Researcher: The target is the macro domain-containing protein CT2219, or possibly one domain of it. The binder is a 79-residue minibinder.

Target: MPDNVLIHAIKADITSLTVDAIVNAANTSLLGGGGVDGAIHRAAGPKLLEACRELGGCLTGEAKITKGYRLPATFVIHTVGPVWHGGNHGEAELLASCYRNSLKLAIEHHCRTIAFPSISTGIYGYPVEQAAAIAITTVREMLADERGIEKVIFCCFSDRDLDVYQKALAAG

Starting binder: MKLEEFKKEMTKPFLEFLKENYKKEYGEEDGELYYEAGKEFFKKFKKKVEELEEFVDFLIQQNGENEEFLKILYEKLAQ

The predicted pose of the binder on its target:
Amino acid sequence: MPDNVLIHAIKADITSLTVDAIVNAANTSLLGGGGVDGAIHRAAGPKLLEACRELGGCLTGEAKITKGYRLPATFVIHTVGPVWHGGNHGEAELLASCYRNSLKLAIEHHCRTIAFPSISTGIYGYPVEQAAAIAITTVREMLADERGIEKVIFCCFSDRDLDVYQKALAAG
Amino acid sequence: MKLEEFKKEMTKPFLEFLKENYKKEYGEEDGELYYEAGKEFFKKFKKKVEELEEFVDFLIQQNGENEEFLKILYEKLAQ
């Protein structure tokens, strides 16, 4: 029998998902940017900016939580993934930390459902196959004994990334 | 290039990017709010950074998908 947690990947607009928490691939300022970060801030509205200013930034590998404001999601968990420098600068550990810390916050806030973008695989340059393996392994490890989280979604932007995540999920 | 020279060279292009990009992304009124917050954060971050790689990563992280800014960044790094 599988775990009491459903883990799967979809291609969707993460800002449209009705889940307890969505994860934002943020930068260290937490003050918006392009990509999924820009989309989240636009959809949530300017009260998200004000909340993020109060947080005072976020270190790479760490996570912080805000309300979702105008988003259908109840919370946004902002995490800062590593910039890829070839794999010898602790990038794997920092990326795993993003998933761990995001899940810790979701659990602490009694979330049952959480959606992740593909952290660091855009302009930050993390190779998507390696990043997906880390994401899936870390989520499975964190949730092996956890009872509060019922569903984890890897929300992919492209068909190519979706295929990578689906294959990685099936392999293991 | 040494960290203090790099910080000086990147300040003007970075602030110009924030101003223009935030107004495009969020509109005139909200974009101005993002710009002022981002400028304040950048000034604090710049003062605290003692390592070139950390500052470079911040610039990459803040500028996301802006290929023109990244080209400027990489050209300055090559100097």
């Amino acid at each position: 029998m599988p775990d009491n947690v459903l883990i799967h990947a979809i291609k969707a607009d993460i800002t449209s998902l009705t889940v307890d928490a969505i994860v934002n691939a943020a930068n260290t300022s937490l003050l918006g940017g392009g990509g999924v970060d820009g989309a989240i801030h636009r959809a949530a509205g300017p009260k998200l900016l004000e909340a993020c200013r109060e947080l005072g930034g976020c270190l790479t590998g760490e996570a912080k939580i805000t309300k979702g404001y105008r988003l259908p999601a109840t919370f946004v968990i902002h995490t800062v993934g590593p910039v890829w420098h070839g794999g010898n600068h602790g990038e794997a550990e920092l990326l795993a930390s993003c998933y761990r810390n995001s899940l810790k916050l979701a659990i602490e806030h009694h979330c049952r459902t959480i959606a992740f973008p593909s952290i660091s695989t855009g302009i930050y340059g993390y190779p998507v196959e390696q990043a997906a393996a880390i994401a899936i392994t870390t989520v499975r490890e964190m949730l092996a004994d956890e009872r509060g989280i019922e569903k984890v979604i890897f929300c992919c932007f492209s068909d190519r990334d979706l295929d990578v995540y689906q294959k990685a999920l099936a392999a293991g | 290039m040494k960290l203090e020279e790099f910080k000086k060279e990147m300040t003007k292009p970075f602030l110009e990017f924030l101003k223009e990009n935030y107004k495009k992304e969020y509109g005139e009124e909200d974009g101005e709010l993002y710009y002022e917050a981002g400028k304040e954060f950048f000034k604090k971050f710049k003062k605290k950074v003692e390592e070139l790689e950390e500052f470079v990563d911040f610039l990459i992280q803040q500028n996301g998908e802006n290929e023109e800014f990244l080209k400027i960044l990489y050209e300055k790094l090559a100097q």

Where does it sit?

Modeller: Across glycine-rich target loops and the neighbouring helices that carry His41, Arg42, Leu49 and Arg53. The structures and effects here are all predictions, with no binding measurements behind them.

Researcher: What does the first round, A37K/E40D/F58D, do?

Modeller: Computed binding drops sharply, and the binder has no reliable placement. In the parent, helix 2 residues Ala37 and Glu40 meet target Arg53, the latter through a salt bridge, while Phe58 in helix 3 grazes target Thr28. Lysine may repel the arginine and aspartate may fall short of it, but the three effects cannot be separated.

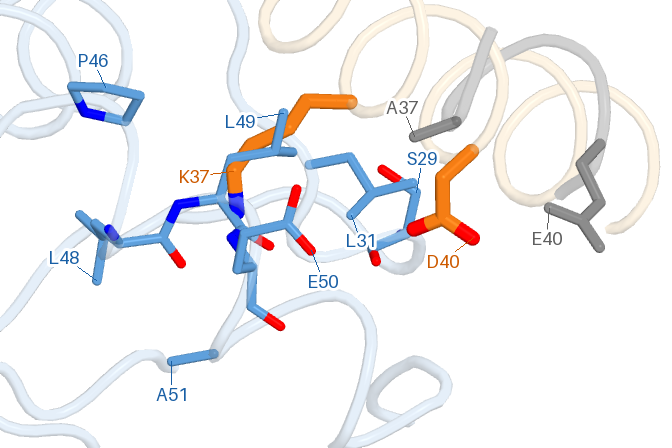
A37K/E40D overlaid on the parent's pose near target Leu31, Leu49 and Glu50, with old side chains gray, new ones orange and target residues blue. The close-ups each come from a single predicted structure, whose polar contacts are dashed; the discussion ignores those that don't recur across predictions.

Researcher: And F58Y alone?

Modeller: It is expected to reduce affinity greatly, leaving the pose uncertain. Tyrosine adds only a hydroxyl, and the parent's faint contact with target Thr28 does not explain the loss.

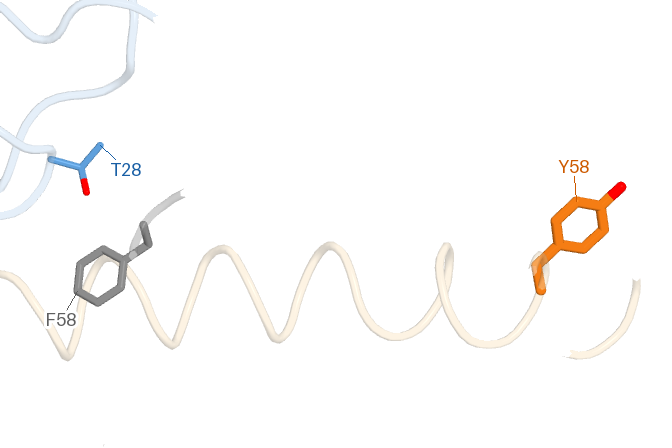
F58Y overlaid on the parent's pose beside target Thr28.

Researcher: What about E25K in helix 1?

Modeller: Computed binding goes far down, with no dependable pose. The parent's Glu25 forms a salt bridge with target Arg42, so lysine probably turns attraction into repulsion.

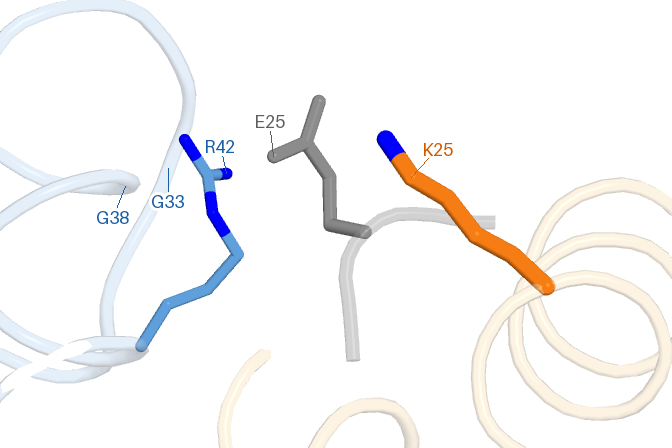
E25K overlaid on the parent's pose near target Gly33, Gly38 and Arg42.

Researcher: How does Y26F/E53Q fare?

Modeller: A large reduction in affinity is expected, and the placement becomes unclear. Binder Tyr26 in helix 1 lies against target Gly38, His41 and Arg42 and hydrogen-bonds to the Gly33 backbone. Phenylalanine lacks the hydroxyl, which may matter, although binder Glu53, lightly touching target His85 and His89 from helix 3, also loses its charge.

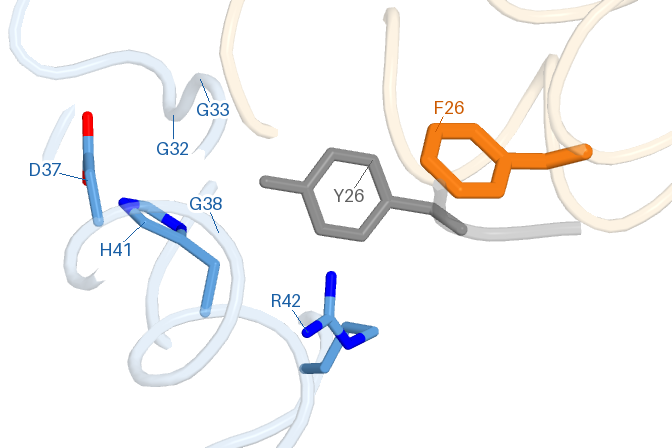
Y26F overlaid on the parent's pose near target Gly33, Gly38, His41 and Arg42.

Researcher: And L33W in helix 2?

Modeller: Computed binding falls steeply, and no clear pose emerges. Binder Leu33 only brushes target Leu49; the much larger indole may not fit there.

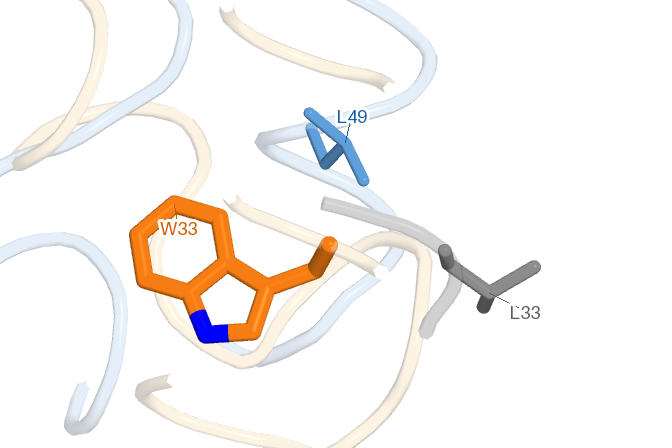
L33W overlaid on the parent's pose beside target Leu49.

Researcher: What happens with Y26Q/Y34P?

Modeller: The pair is expected to reduce affinity severely, with the pose unresolved. It removes two interface rings, Tyr26 and Tyr34. The latter rests against target Leu31, His41 and Leu49 and hydrogen-bonds to His41. Proline could also distort binder helix 2.

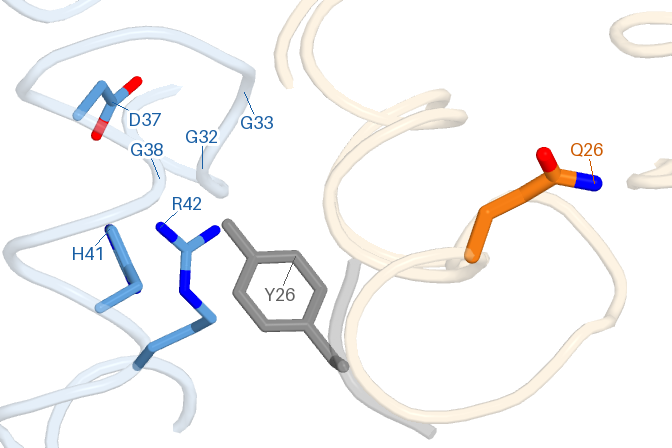
Y26Q overlaid on the parent's pose near target Gly33, Gly38, His41 and Arg42.

Researcher: What about Y34W/F41G/F58K?

Modeller: Down goes computed binding, by a wide margin, without a trustworthy pose. Tryptophan replaces Tyr34's hydroxyl-bearing ring with a bulkier one, and lysine puts a charge near target Thr28. Glycine removes the helix 2 Phe41 ring that covers target Thr28, Ser29, Leu31 and Gly57. Any of these could contribute.

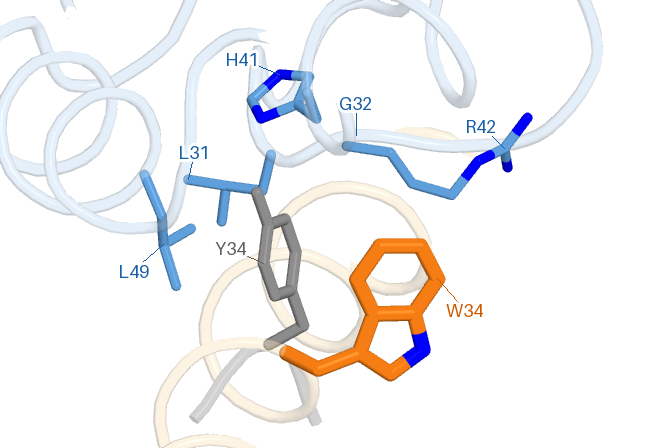
Y34W overlaid on the parent's pose near target Leu31, His41 and Leu49.

Researcher: And G38V?

Modeller: Expected affinity is greatly reduced, and the placement is again uncertain. Binder Gly38 in helix 2 just reaches target Leu31, perhaps leaving no room for a branched side chain.

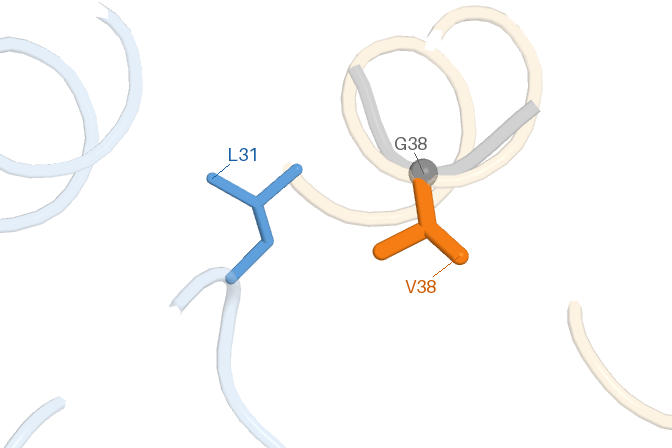
G38V beside target Leu31.

Researcher: What does F17A/A37Y do?

Modeller: Computed binding goes up, and this becomes the parent. Where Ala37 met only target Arg53, Tyr37 lies along Leu49, Glu50 and Arg53 and hydrogen-bonds to Glu50. Tyrosine suits such a mixed patch, with a ring for the nonpolar atoms and a hydroxyl for the acid. Binder Leu33 also settles against target Leu49, and Tyr34 against Gly32. Position 17 in helix 1 has no lasting target contact either way, so Tyr37 is the likelier cause, though it is not isolated.

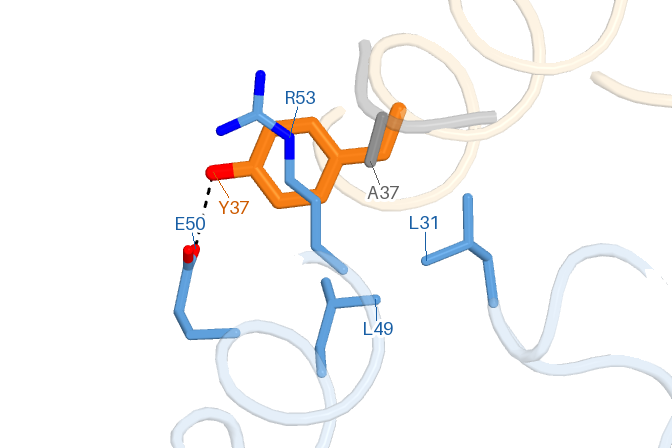
A37Y with target Leu31, Leu49, Glu50 and Arg53.

Researcher: How about E53W?

Modeller: It is expected to reduce affinity substantially. In this parent, binder Glu53 hydrogen-bonds to target His89, whereas tryptophan finds no stable partner. Binder Phe41 also loses contact with target Gly57. The histidine seems to favor a polar partner over bulk.

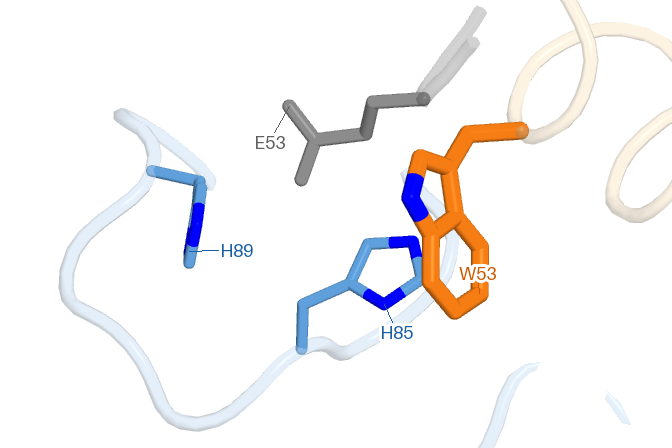
E53W near target His85 and His89.

Researcher: What does F58Y do in this parent?

Modeller: Here it is expected to enhance affinity, and it is carried forward. Phe58 only skimmed target Thr28 and Ser29, while Tyr58 sits firmly against both. Binder Gln62 gains a hydrogen bond to the target Gly32 backbone, although Phe41 loses Gly57. The same substitution fared badly before F17A/A37Y, so its effect depends on context; perhaps that pair steadies the pose enough to accommodate it.

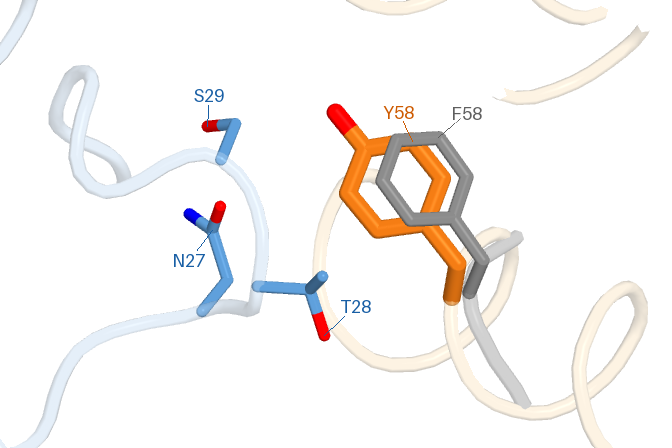
F58Y with target Asn27, Thr28 and Ser29.

Researcher: And E25N/K48E/Q62V?

Modeller: Computed binding rises, making this the parent. Position 25 gives up its contact with target Gly38 and its Arg42 salt bridge, and Asn25 hydrogen-bonds to Arg42 through its own backbone. In helix 3, Val62 trades glutamine's hydrogen bonds to target Asn27 and Gly32 for close packing against Asn27. Position 48 in helix 2 stays off the interface. Binder Phe41 regains target Gly57 and Gln61 meets Asn27, while Tyr22 and Tyr34 lose Gly32. These trades do not clearly explain the gain or single out one substitution.

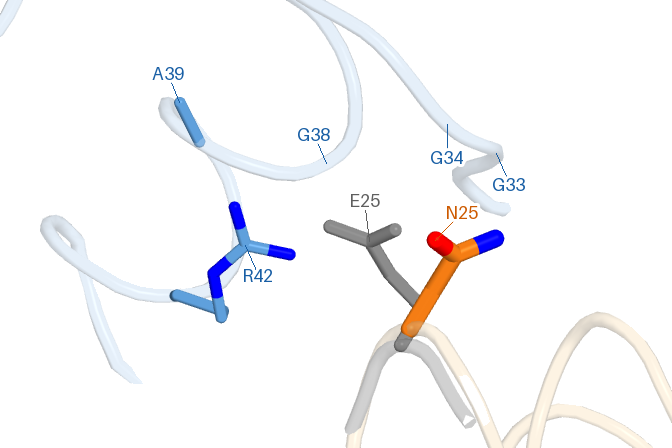
E25N near target Gly33, Gly38 and Arg42.

Researcher: What comes of Y26N/E40A/E65D?

Modeller: A steep fall in computed binding, with no credible pose. The binder loses the Tyr26 ring and Glu40's salt bridge to target Arg53, and loop residue Glu65, which leans on target Ile123, is shortened. The blame cannot be apportioned.

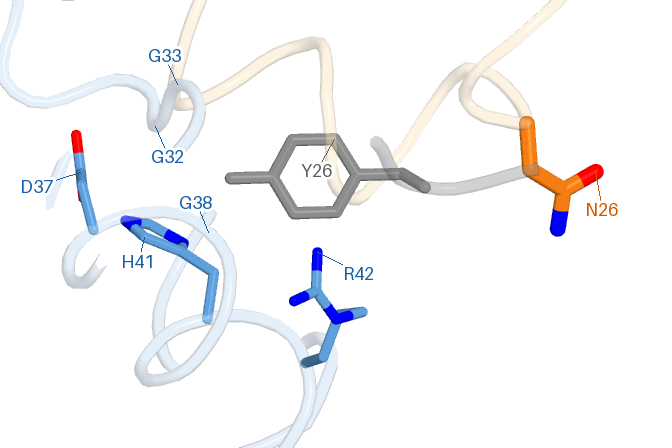
Y26N overlaid on the parent's pose near target Gly33, Gly38, His41 and Arg42.

Researcher: And Y37H/E40K/D57E?

Modeller: Together they are expected to reduce affinity markedly. Binder His37 keeps target Leu49 and Arg53 but loses Glu50, and Lys40 forfeits the salt bridge. In helix 3, Glu57 retains aspartate's contacts with target Val83 and His85 and adds a hydrogen bond to the Val83 backbone, while binder Glu53 loses its bond to His89. The losses around target Glu50 and Arg53 plausibly dominate.

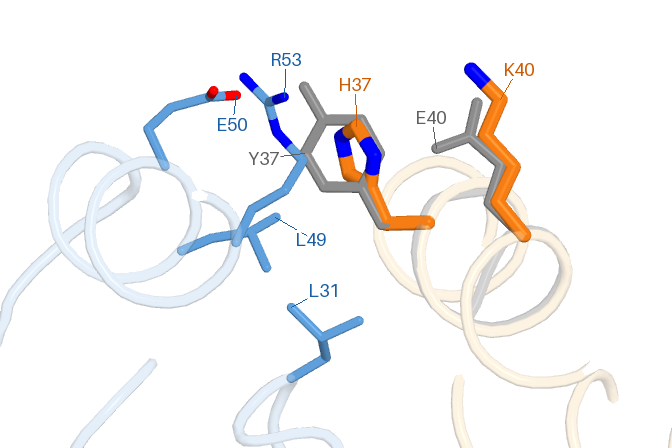
Y37H/E40K with target Leu31, Leu49, Glu50 and Arg53.

Researcher: What about N25S?

Modeller: Computed binding is essentially unchanged, so the parent stays. Serine keeps the backbone hydrogen bond to target Arg42, which needs no particular side chain, and binder Glu53 adds packing against His89.

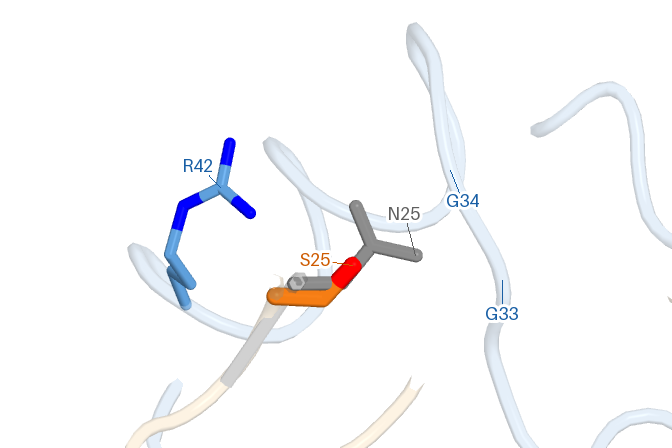
N25S near target Gly33, Gly34 and Arg42.

Researcher: Which design is best overall?

Modeller: The one carrying F17A/E25N/A37Y/K48E/F58Y/Q62V. Its computed binding is far above the starting design's, and its interface is predicted with confidence.

Final binder: MKLEEFKKEMTKPFLEALKENYKKNYGEEDGELYYEYGKEFFKKFKKEVEELEEFVDYLIQVNGENEEFLKILYEKLAQ

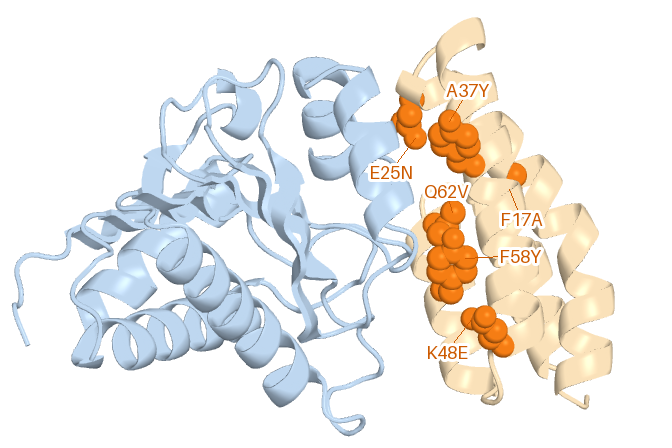
The final complex, with the target pale blue, the binder pale orange and side chains that differ from the start as orange spheres.

Researcher: What does this target want from a binder?

Modeller: The predictions favor a broad aromatic face with polar anchors. Binder Tyr26 and Tyr34 flank target His41, Tyr22 hydrogen-bonds to the Leu31 backbone, and Phe41 covers the Thr28 loop. Tyr37 spans target Leu49, Glu50 and Arg53, and Tyr58 helps once F17A/A37Y is present. Acidic binder residues 40, 53 and 57 pair with target Arg53, His89 and His85, respectively. Binder Ile60, Gln61 and Val62 extend the interface over target Val83, Tyr124 and Asn27.

Binder position 25 accepts neutral asparagine or serine, but lysine is disfavored, as are tryptophan at 33 or 53 and valine at 38. Replacing Tyr26, Tyr34, Glu40 or Phe41 also looks risky, although each was changed only alongside other substitutions.